The target was a HEAT repeat domain-containing protein from Betaproteobacteria.

Target sequence: MKNGTDSMSKTVGDEEGFIALMQAACDDRTINDTLERLLSLPDDRRKVLVHSWVSELLVNGAPQEFVRAIACLLDDRVAEKAYEVIFQCSRKSFLPRKFKRQ

Starting antibody Fv, numbered sequentially along each chain: VH: EVQLVQSGAEVKKPGASVKVSCKASGYSITDYGMHWVRQAPGQGLEWIGYIDVFLGDTTYRRKFQGRVTMTADTSTSTVYMELSSLRSEDTAVYYCARGLSERQNFTAAYWGQGTLVTVSS VL: DVQVTQSPSSLSASVGDRVTITCRSSQSLTFRYGKNRLSWYLHKPGKAPQLLIYEASNRASGVPDRFSGSGSGTDFTLTISSLQPEDFATYYCQQIYRWPLTFGQGTKVEIK

Modelled complex:
């Protein structure tokens, strides 16, 4: 395989779900801000929370692709890349927080 | 205008518990985590722990583990810190503090006025 | 745990003096995207702490220009370019890189 995608990926479904999550974070400020809060945690704390989220999602019967996308955030290199993606998206045209009122 | 208003001073005996409230206004408490920090007389600032209701992250400094509980009531926009099995060395001013922004959630920028808890035998 | 140590523990100064306080961390505080996870606070008796500097060098809103922060990695500095009467207080650095979040021991700045 010529590109690095296959050497970095375990399954195609995991990669596609993760890409969809990143696109959602770029299109939705709430998702973006939520992931920023998670990815800003120390790495050991992030992993604890992601494990807890995965467990809760499995108990609640969430789609397997979504569960695998969230589980990708356990990997430190994936977390670093996800942070870069959402940071770059957050510098674009979201509404300022001062207009986020009831 | 972000404001954090804490409950009033408390005088407690050793072995008792105290529950300090921190009522937030000007934002939704599900959008930011809340830190608790204390200062005992003649001492520096000491971080106690952190609660982020939305992420489900409740983390306590090890020395308080088992004696502290942080909870939130979103319907009243209030965060609570309860400290049990009080000792005289728990006498301190207790502060709640919110992060500066979602990207600077661990930088405490908005502080409550403080709550003096006195533990005396 | 990550420890941060301030120097000096106290100092005496006059209005108009330049004051420099250092904060040294037991490990690097550089996080993702090169961000240094160190904050500076001012604290006066009877008042809540006040954020001065975040990410080592960014001045918080409403903080006068005489306050500046610098440094990266393990070594950080808070500078007050021209000390004012309201600046006599205790100053704290805090690392926010790793749980538990820890404060330095404080630097008391007193009137000479």
């Amino acid at each position: 395989m010529k590109n690095g995608t296959d050497s970095m990926s375990k399954t195609v479904g995991d990669e596609e779900g993760f890409i969809a999550l990143m696109q959602a974070a770029c299109d939705d400020r709430t998702i973006n801000d939520t992931l920023e809060r998670l990815l800003s945690l120390p790495d050991d704390r992030r992993k604890v929370l992601v494990h807890s989220w995965v467990s809760e999602l499995l108990v609640n019967g969430a789609p397997q692709e979504f569960v695998r996308a969230i589980a990708c955030l356990l990997d430190d290199r994936v977390a670093e890349k996800a942070y870069e993606v959402i940071f770059q998206c957050s510098r674009k045209s979201f509404l300022p927080r001062k207009f986020k009122r009831q | 205008e972000v404001q954090l208003v804490q409950s009033g001073a408390e005088v407690k005996k050793p072995g008792a518990s105290v529950k300090v409230s921190c009522k937030a206004s000007g934002y939704s408490i599900t959008d930011y985590g809340m830190h608790w920090v204390r200062q005992a007389p003649g001492q520096g600032l000491e971080w106690i722990g952190y609660i982020d209701v939305f992420l489900g992250d409740t983390t306590y400094r090890r020395k308080f583990q088992g004696r502290v509980t942080m909870t939130a009531d979103t319907s009243t926009s209030t965060v609570y810190m309860e400290l049990s099995s009080l000792r005289s060395e728990d006498t301190a001013v207790y502060y709640c503090a919110r992060g500066l922004s979602e990207r600077q959630n661990f930088t405490a920028a908005y502080w409550g006025q403080g709550t003096l808890v006195t533990v005396s035998s | 745990d990550v420890q941060v140590t301030q120097s000096p523990s106290s100092l005496s100064a006059s209005v108009g003096d330049r004051v420099t306080i250092t904060c040294r961390s037991s490990q690097s505080l550089t996080f993702r995207y090169g961000k240094n996870r160190l904050s500076w606070y001012l604290h006066k008796p009877g008042k809540a702490p006040q954020l001065l500097i975040y990410e080592a060098s960014n001045r918080a809103s409403g903080v006068p220009d005489r306050f500046s922060g610098s440094g990266s990695g393990t070594d950080f500095t808070l500078t007050i370019s021209s000390l004012q009467p309201e600046d006599f207080a205790t100053y704290y650095c805090q690392q926010i890189y790793r749980w538990p979040l820890t404060f330095g021991q404080g630097t008391k700045v007193e009137i000479k």

Binding was never measured, and every structure and effect described here is a computed prediction.

Light-chain Tyr33→Leu, in CDR-L1, was predicted to be advantageous relative to the starting design. The tyrosine had rested against Tyr83, Glu84 and Phe87 on a target helix, and leucine touched the same residues. A compact aliphatic side chain may have fitted this partly aromatic surface more comfortably, although the contacts alone did not explain the gain. This mutant became the parent.

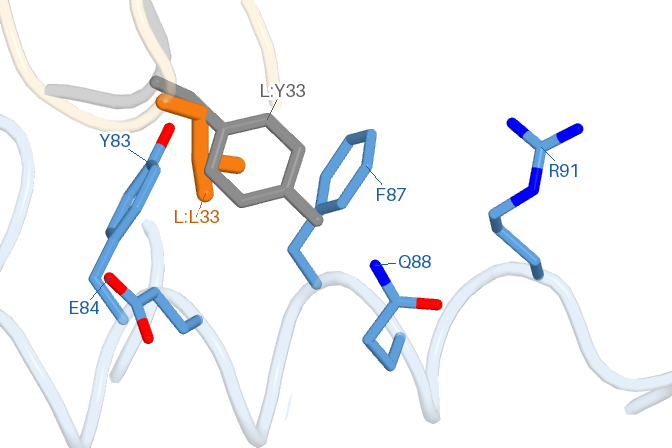
Light-chain Tyr33→Leu, with the old side chain in gray, the new one in orange, and target residues including Tyr83, Glu84 and Phe87 in blue. Only one of the repeated predictions is pictured each time, with dashes for its possible hydrogen bonds; the discussion ignores those that don't recur across predictions.

Heavy-chain Glu102→Lys, a charge reversal in CDR-H3, was predicted to be tolerated, with no net gain. Glutamate had sat against the like-charged target Asp33, whereas lysine formed a salt bridge with it and also contacted target Arg37. Placing a positive charge near that arginine may have offset the new pairing. Elsewhere, the backbone hydrogen bond between heavy-chain Leu55 and target Trp53 was lost. The parent was kept.

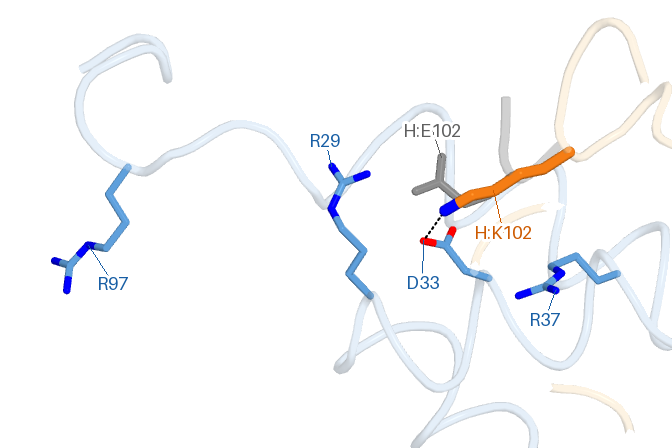
Heavy-chain Glu102→Lys with target Arg29, Asp33, Arg37 and Arg97.

In CDR-L3, light-chain Trp99→Leu was predicted to be harmless. Tryptophan had covered target Leu41, Pro42 and Arg45, where a short loop leads into a helix, and the smaller leucine reached only Pro42 and Arg45. Among other shifts, heavy-chain Phe106 gave up target Ser40 and picked up Pro42. The full indole ring therefore seemed dispensable, but the mutation offered no advantage and was not carried forward.

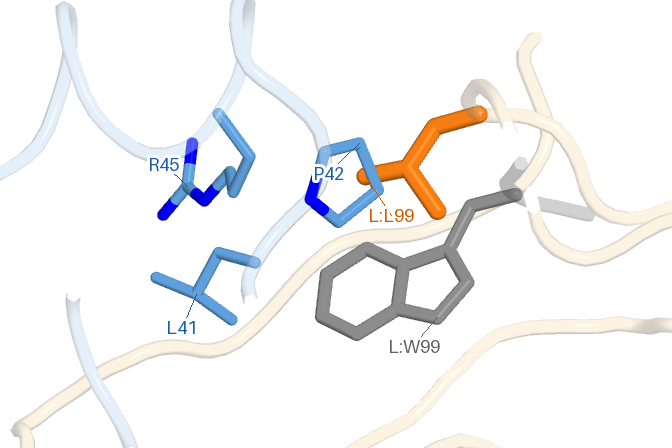
Light-chain Trp99→Leu beside target Leu41, Pro42 and Arg45.

Heavy-chain Asp57→Glu, in CDR-H2, made no appreciable difference to the predicted stability of the complex. Both acids formed a salt bridge with target Arg45 and lay against target Leu49, although glutamate no longer packed along the arginine. The site apparently had room for an extra methylene as long as the charge pair survived. The parent retained aspartate.

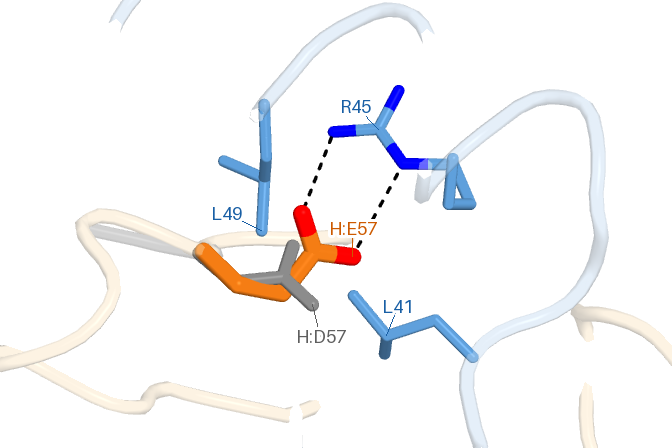
Heavy-chain Asp57→Glu with target Leu41, Arg45 and Leu49.

Light-chain Phe31→Asn, in CDR-L1, was predicted to be severely damaging. In the parent, the phenyl ring lay over target Ser40 at the end of a helix. The mutant could not be placed reliably on the target, so its contacts were unknown. A small polar amide plausibly could not replace the broad surface of the ring, and the mutation was dropped.

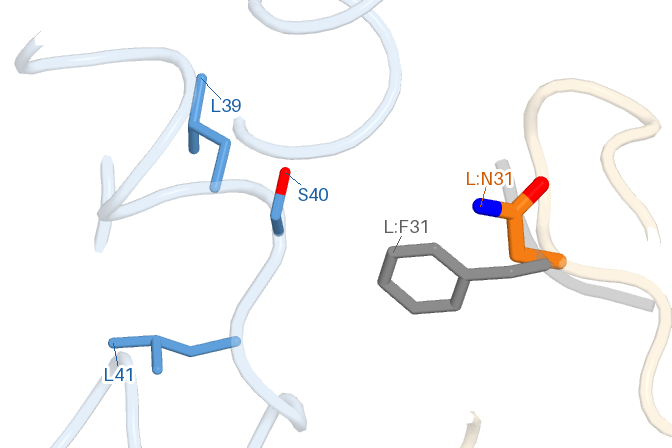
Light-chain Phe31→Asn, overlaid on the parent's pose, with target Leu39, Ser40 and Leu41.

For heavy-chain Thr58→Asp, in CDR-H2, the predicted effect was neutral. Threonine had only grazed target Arg45, and aspartate did no more despite its complementary charge. Nearby, heavy-chain Leu55 gained a contact with target Leu49. Position 58 was probably too peripheral for an acid to form a useful ion pair, and the parent stayed as it was.

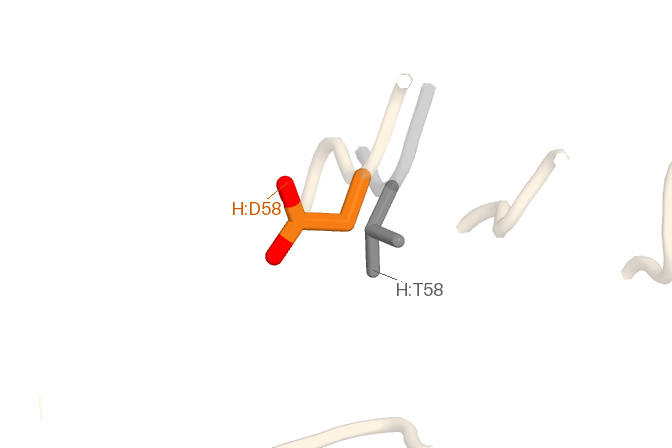
Heavy-chain Thr58→Asp, with no target residue near enough to be drawn.

Light-chain Phe31→Leu was predicted to destabilize the complex greatly and was discarded. With the ring that had covered target Ser40 removed, the model again found no dependable binding arrangement. Because leucine is nonpolar, this suggested that hydrophobicity alone was insufficient, and that the size or flat shape of phenylalanine mattered.

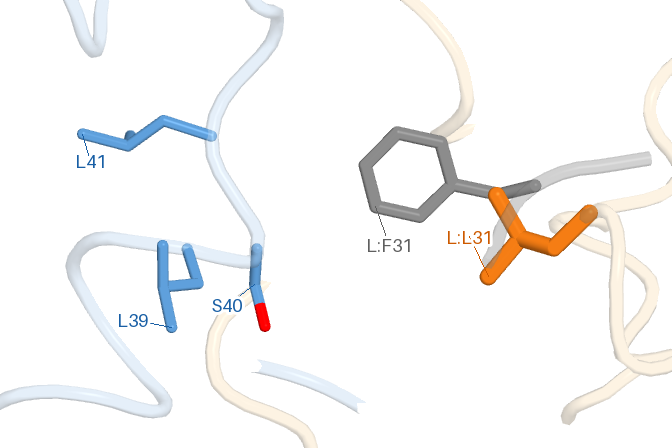
Light-chain Phe31→Leu, superimposed on the parent's pose, near target Leu39, Ser40 and Leu41.

Heavy-chain Thr59→Ile, in CDR-H2, was predicted to be tolerated. The threonine's hydrogen bond to target Arg45 gave way to packing against the same residue, and light-chain Arg98 gained a salt bridge with target Asp44. Meanwhile, heavy-chain Leu55 lost its hydrogen bond to target Trp53, heavy-chain Glu102 its packing on target Asp33, and light-chain Trp99 its contact with target Leu41. These exchanges brought no net benefit, so the parent was unchanged.

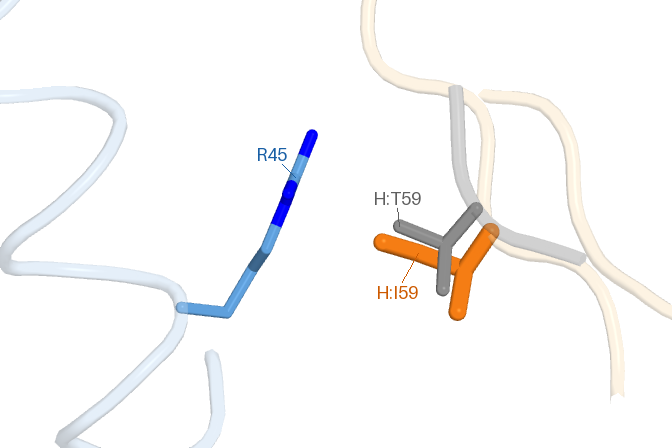
Heavy-chain Thr59→Ile next to target Arg45.

The CDR-H3 mutation heavy-chain Arg103→Leu was predicted to be harmful. Arginine had formed salt bridges with target Asp33 and Glu36 and a hydrogen bond with Asn32. Leucine touched target Glu36 and Phe87 but made none of these polar bonds, and heavy-chain Glu102 now lay close to the like-charged Glu36. The same outlying contacts were lost as with the tolerated Thr59→Ile, so the likelier cause was an acidic patch left without its positive partner. Arginine was retained.

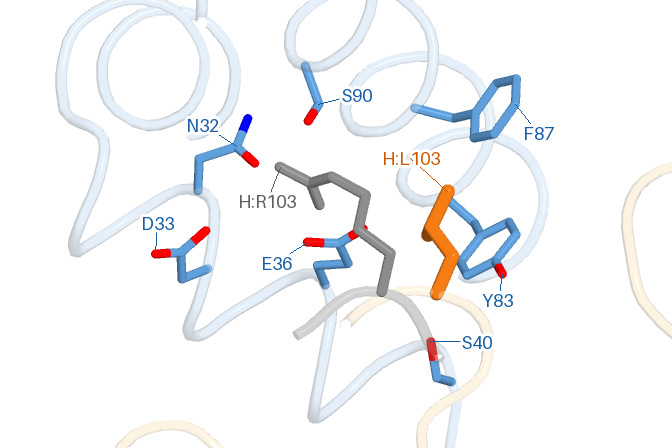
Heavy-chain Arg103→Leu among target residues including Asn32, Asp33, Glu36 and Phe87.

Heavy-chain Phe106→Trp, also in CDR-H3, was predicted to destabilize the complex. Phenylalanine had sat against target Ser40 and Leu41, and tryptophan kept both while extending to Pro42. Light-chain Trp99 lost touch with target Leu41, and heavy-chain Leu55 and Glu102 lost their respective hydrogen bond to Trp53 and packing on Asp33. These losses had been tolerated before and did not by themselves explain the result. The larger ring may have crowded this part of the interface, and it was not adopted.

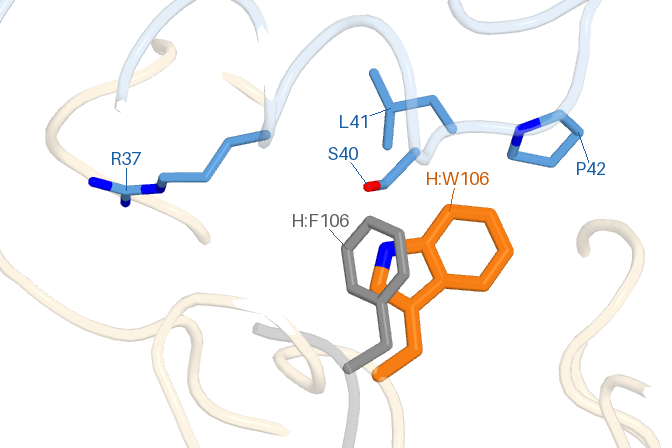
Heavy-chain Phe106→Trp with target Arg37, Ser40, Leu41 and Pro42.

Heavy-chain Asp57→Ile was damaging in the prediction. The salt bridge to target Arg45 disappeared, and isoleucine made only glancing contact with target Leu41 and Leu49. Other changes included loss of the hydrogen bond from heavy-chain Thr59 to Arg45, while heavy-chain Leu55 gained packing on Leu49. Since glutamate had been tolerated, the negative charge appeared to be the useful feature here. The parent kept its aspartate.

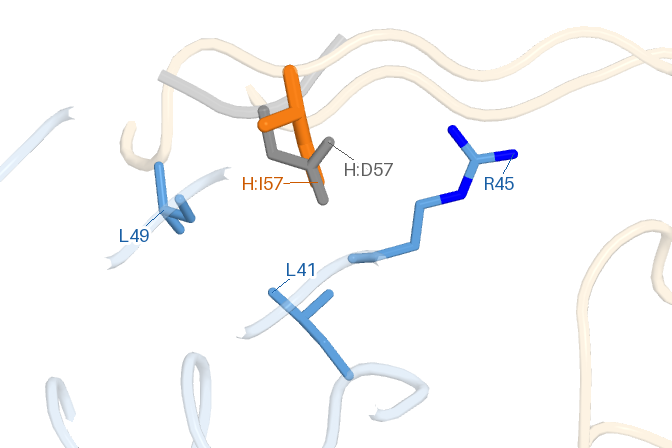
Heavy-chain Asp57→Ile beside target Leu41, Arg45 and Leu49.

At the same position, heavy-chain Asp57→Arg was predicted to be very harmful and was rejected. No trustworthy pose emerged, so new contacts could not be assigned. In the parent's geometry, the mutation would have replaced the salt bridge to target Arg45 with adjacent positive charges. Such repulsion would fit the order seen at this site, with acids ahead of an uncharged residue and a base well behind.

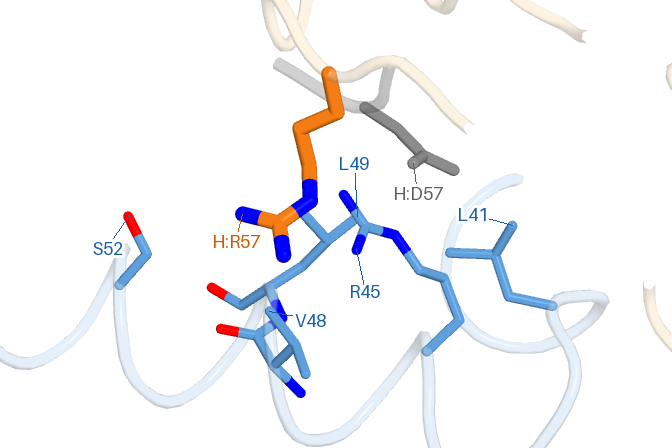
Heavy-chain Asp57→Arg, overlaid on the parent's pose, with target residues including Leu41, Arg45 and Leu49.

Heavy-chain Thr59→Tyr was predicted to be harmless. The hydrogen bond to target Arg45 was lost, and tyrosine found no consistent contact to replace it. That this cost nothing appreciable implied that the threonine's bond contributed little. The mutation was not carried forward.

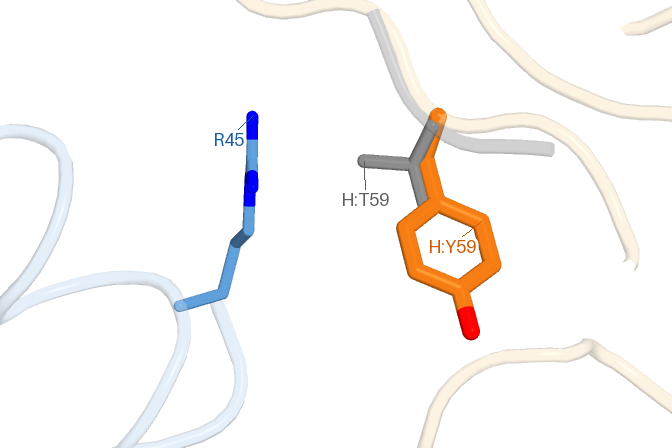
Heavy-chain Thr59→Tyr with target Arg45.

Heavy-chain Thr59→Asp was predicted neither to stabilize nor to destabilize the complex. In place of the hydrogen bond, aspartate packed against target Arg45 and formed a salt bridge with it, while heavy-chain Leu55 gained contact with target Leu49. Arg45 was already paired with heavy-chain Asp57, which may explain why another acid added so little. Threonine remained in the parent.

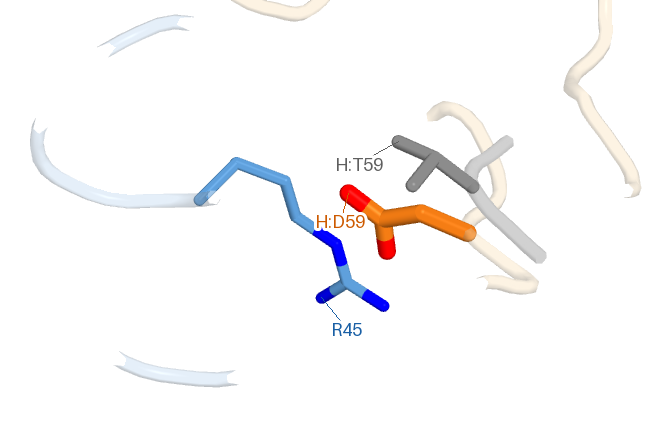
Heavy-chain Thr59→Asp alongside target Arg45.

With light-chain Phe31→Ser, the predicted damage was large. Serine removed nearly all of the side chain that had lain over target Ser40, and the antibody's position on the target became too uncertain to interpret. A hydroxyl could in principle hydrogen-bond to Ser40, but it seemed no substitute for the ring. The parent was kept.

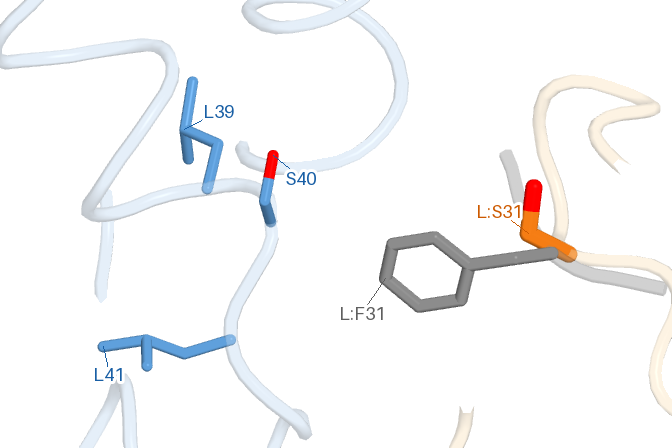
Light-chain Phe31→Ser, placed on the parent's pose, with target Leu39, Ser40 and Leu41.

Heavy-chain Val53→Leu, in CDR-H2, was predicted to be strongly advantageous. Neither residue made a persistent contact with the target, but the surrounding interface changed. Heavy-chain Phe54 gained packing on target Asp33, heavy-chain Leu55 reached target Leu41, and heavy-chain Glu102 formed a backbone hydrogen bond with target Arg37 while ceasing to pack on Asp33. The backbone hydrogen bonds linking heavy-chain Thr30 to Arg37 and Leu55 to target Trp53 were lost. The effect was presumably indirect, with leucine altering packing within the antibody so that its hydrophobic neighbours sat better on the target. This mutant, which also carried light-chain Leu33, became the parent.

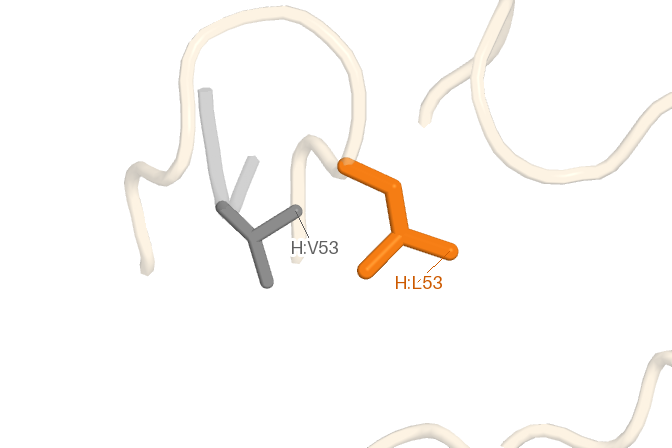
Heavy-chain Val53→Leu, with no target residue close enough to appear.

On this parent, light-chain Phe31→Gln was predicted to be highly destabilizing and was not kept. Glutamine gave up the packing on target Ser40 and merely brushed Leu41 and Asp43. Light-chain Arg37 also lost its hydrogen bond to the Ser40 backbone, and a new bond from light-chain Lys35 to target Tyr83 did not compensate. The phenyl ring may thus have both covered Ser40 and helped to position the rest of CDR-L1.

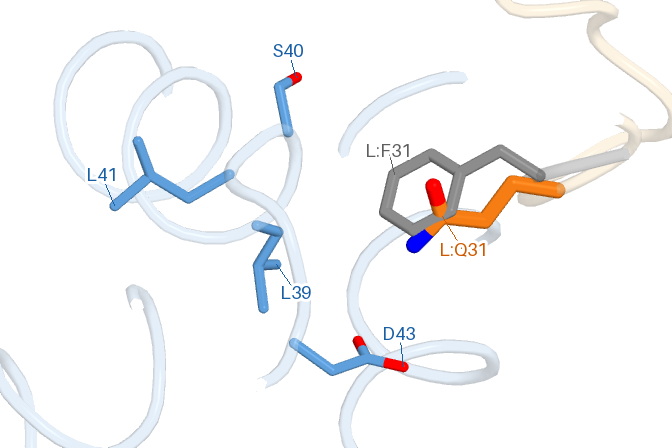
Light-chain Phe31→Gln with target Leu39, Ser40, Leu41 and Asp43.

The best design in the series was light-chain Tyr33→Leu/heavy-chain Val53→Leu. It was predicted to form a much more favorable complex than the starting antibody, and its interface was modelled with confidence.

Final sequence: VH: EVQLVQSGAEVKKPGASVKVSCKASGYSITDYGMHWVRQAPGQGLEWIGYIDLFLGDTTYRRKFQGRVTMTADTSTSTVYMELSSLRSEDTAVYYCARGLSERQNFTAAYWGQGTLVTVSS VL: DVQVTQSPSSLSASVGDRVTITCRSSQSLTFRLGKNRLSWYLHKPGKAPQLLIYEASNRASGVPDRFSGSGSGTDFTLTISSLQPEDFATYYCQQIYRWPLTFGQGTKVEIK

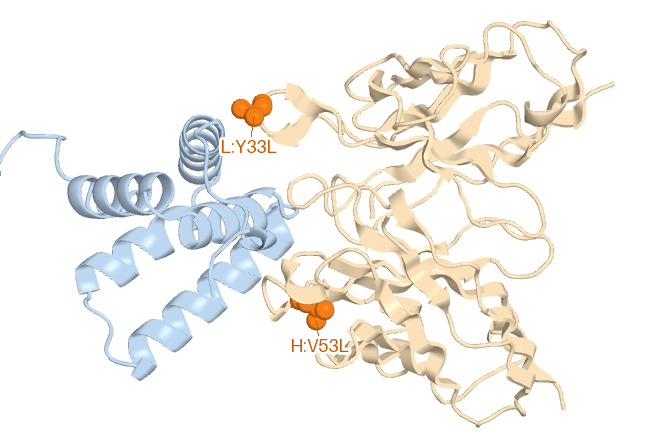
The whole final complex, with the target in pale blue, the antibody in pale orange, and light-chain Leu33 and heavy-chain Leu53 as orange spheres.

Overall, the predictions favored nonpolar packing around target Ser40, Leu41 and Pro42, flanked by complementary charges. Phenylalanine was preferred at light-chain 31, where asparagine, leucine, serine and glutamine were all severely damaging, and at heavy-chain 106, where tryptophan was harmful. Heavy-chain 57 needed an acid, either aspartate or glutamate, opposite target Arg45, and arginine at heavy-chain 103 suited the acidic patch of target Asp33 and Glu36. The final model also paired heavy-chain Asp52 with target Arg37, and light-chain Arg32 with target Asp43 and Glu80, although neither antibody position was varied.

Leucine was favored at light-chain 33, against the target helix bearing Tyr83 and Phe87, and especially at heavy-chain 53, next to the contacting residues of CDR-H2. Heavy-chain 58, 59 and 102 and light-chain 99 accepted the substitutions tried without predicted benefit, even when a salt bridge was added. The changes the predictions argued against were removing the ring at light-chain 31, enlarging it at heavy-chain 106, neutralizing heavy-chain 57 or 103, and putting a positive charge at heavy-chain 57.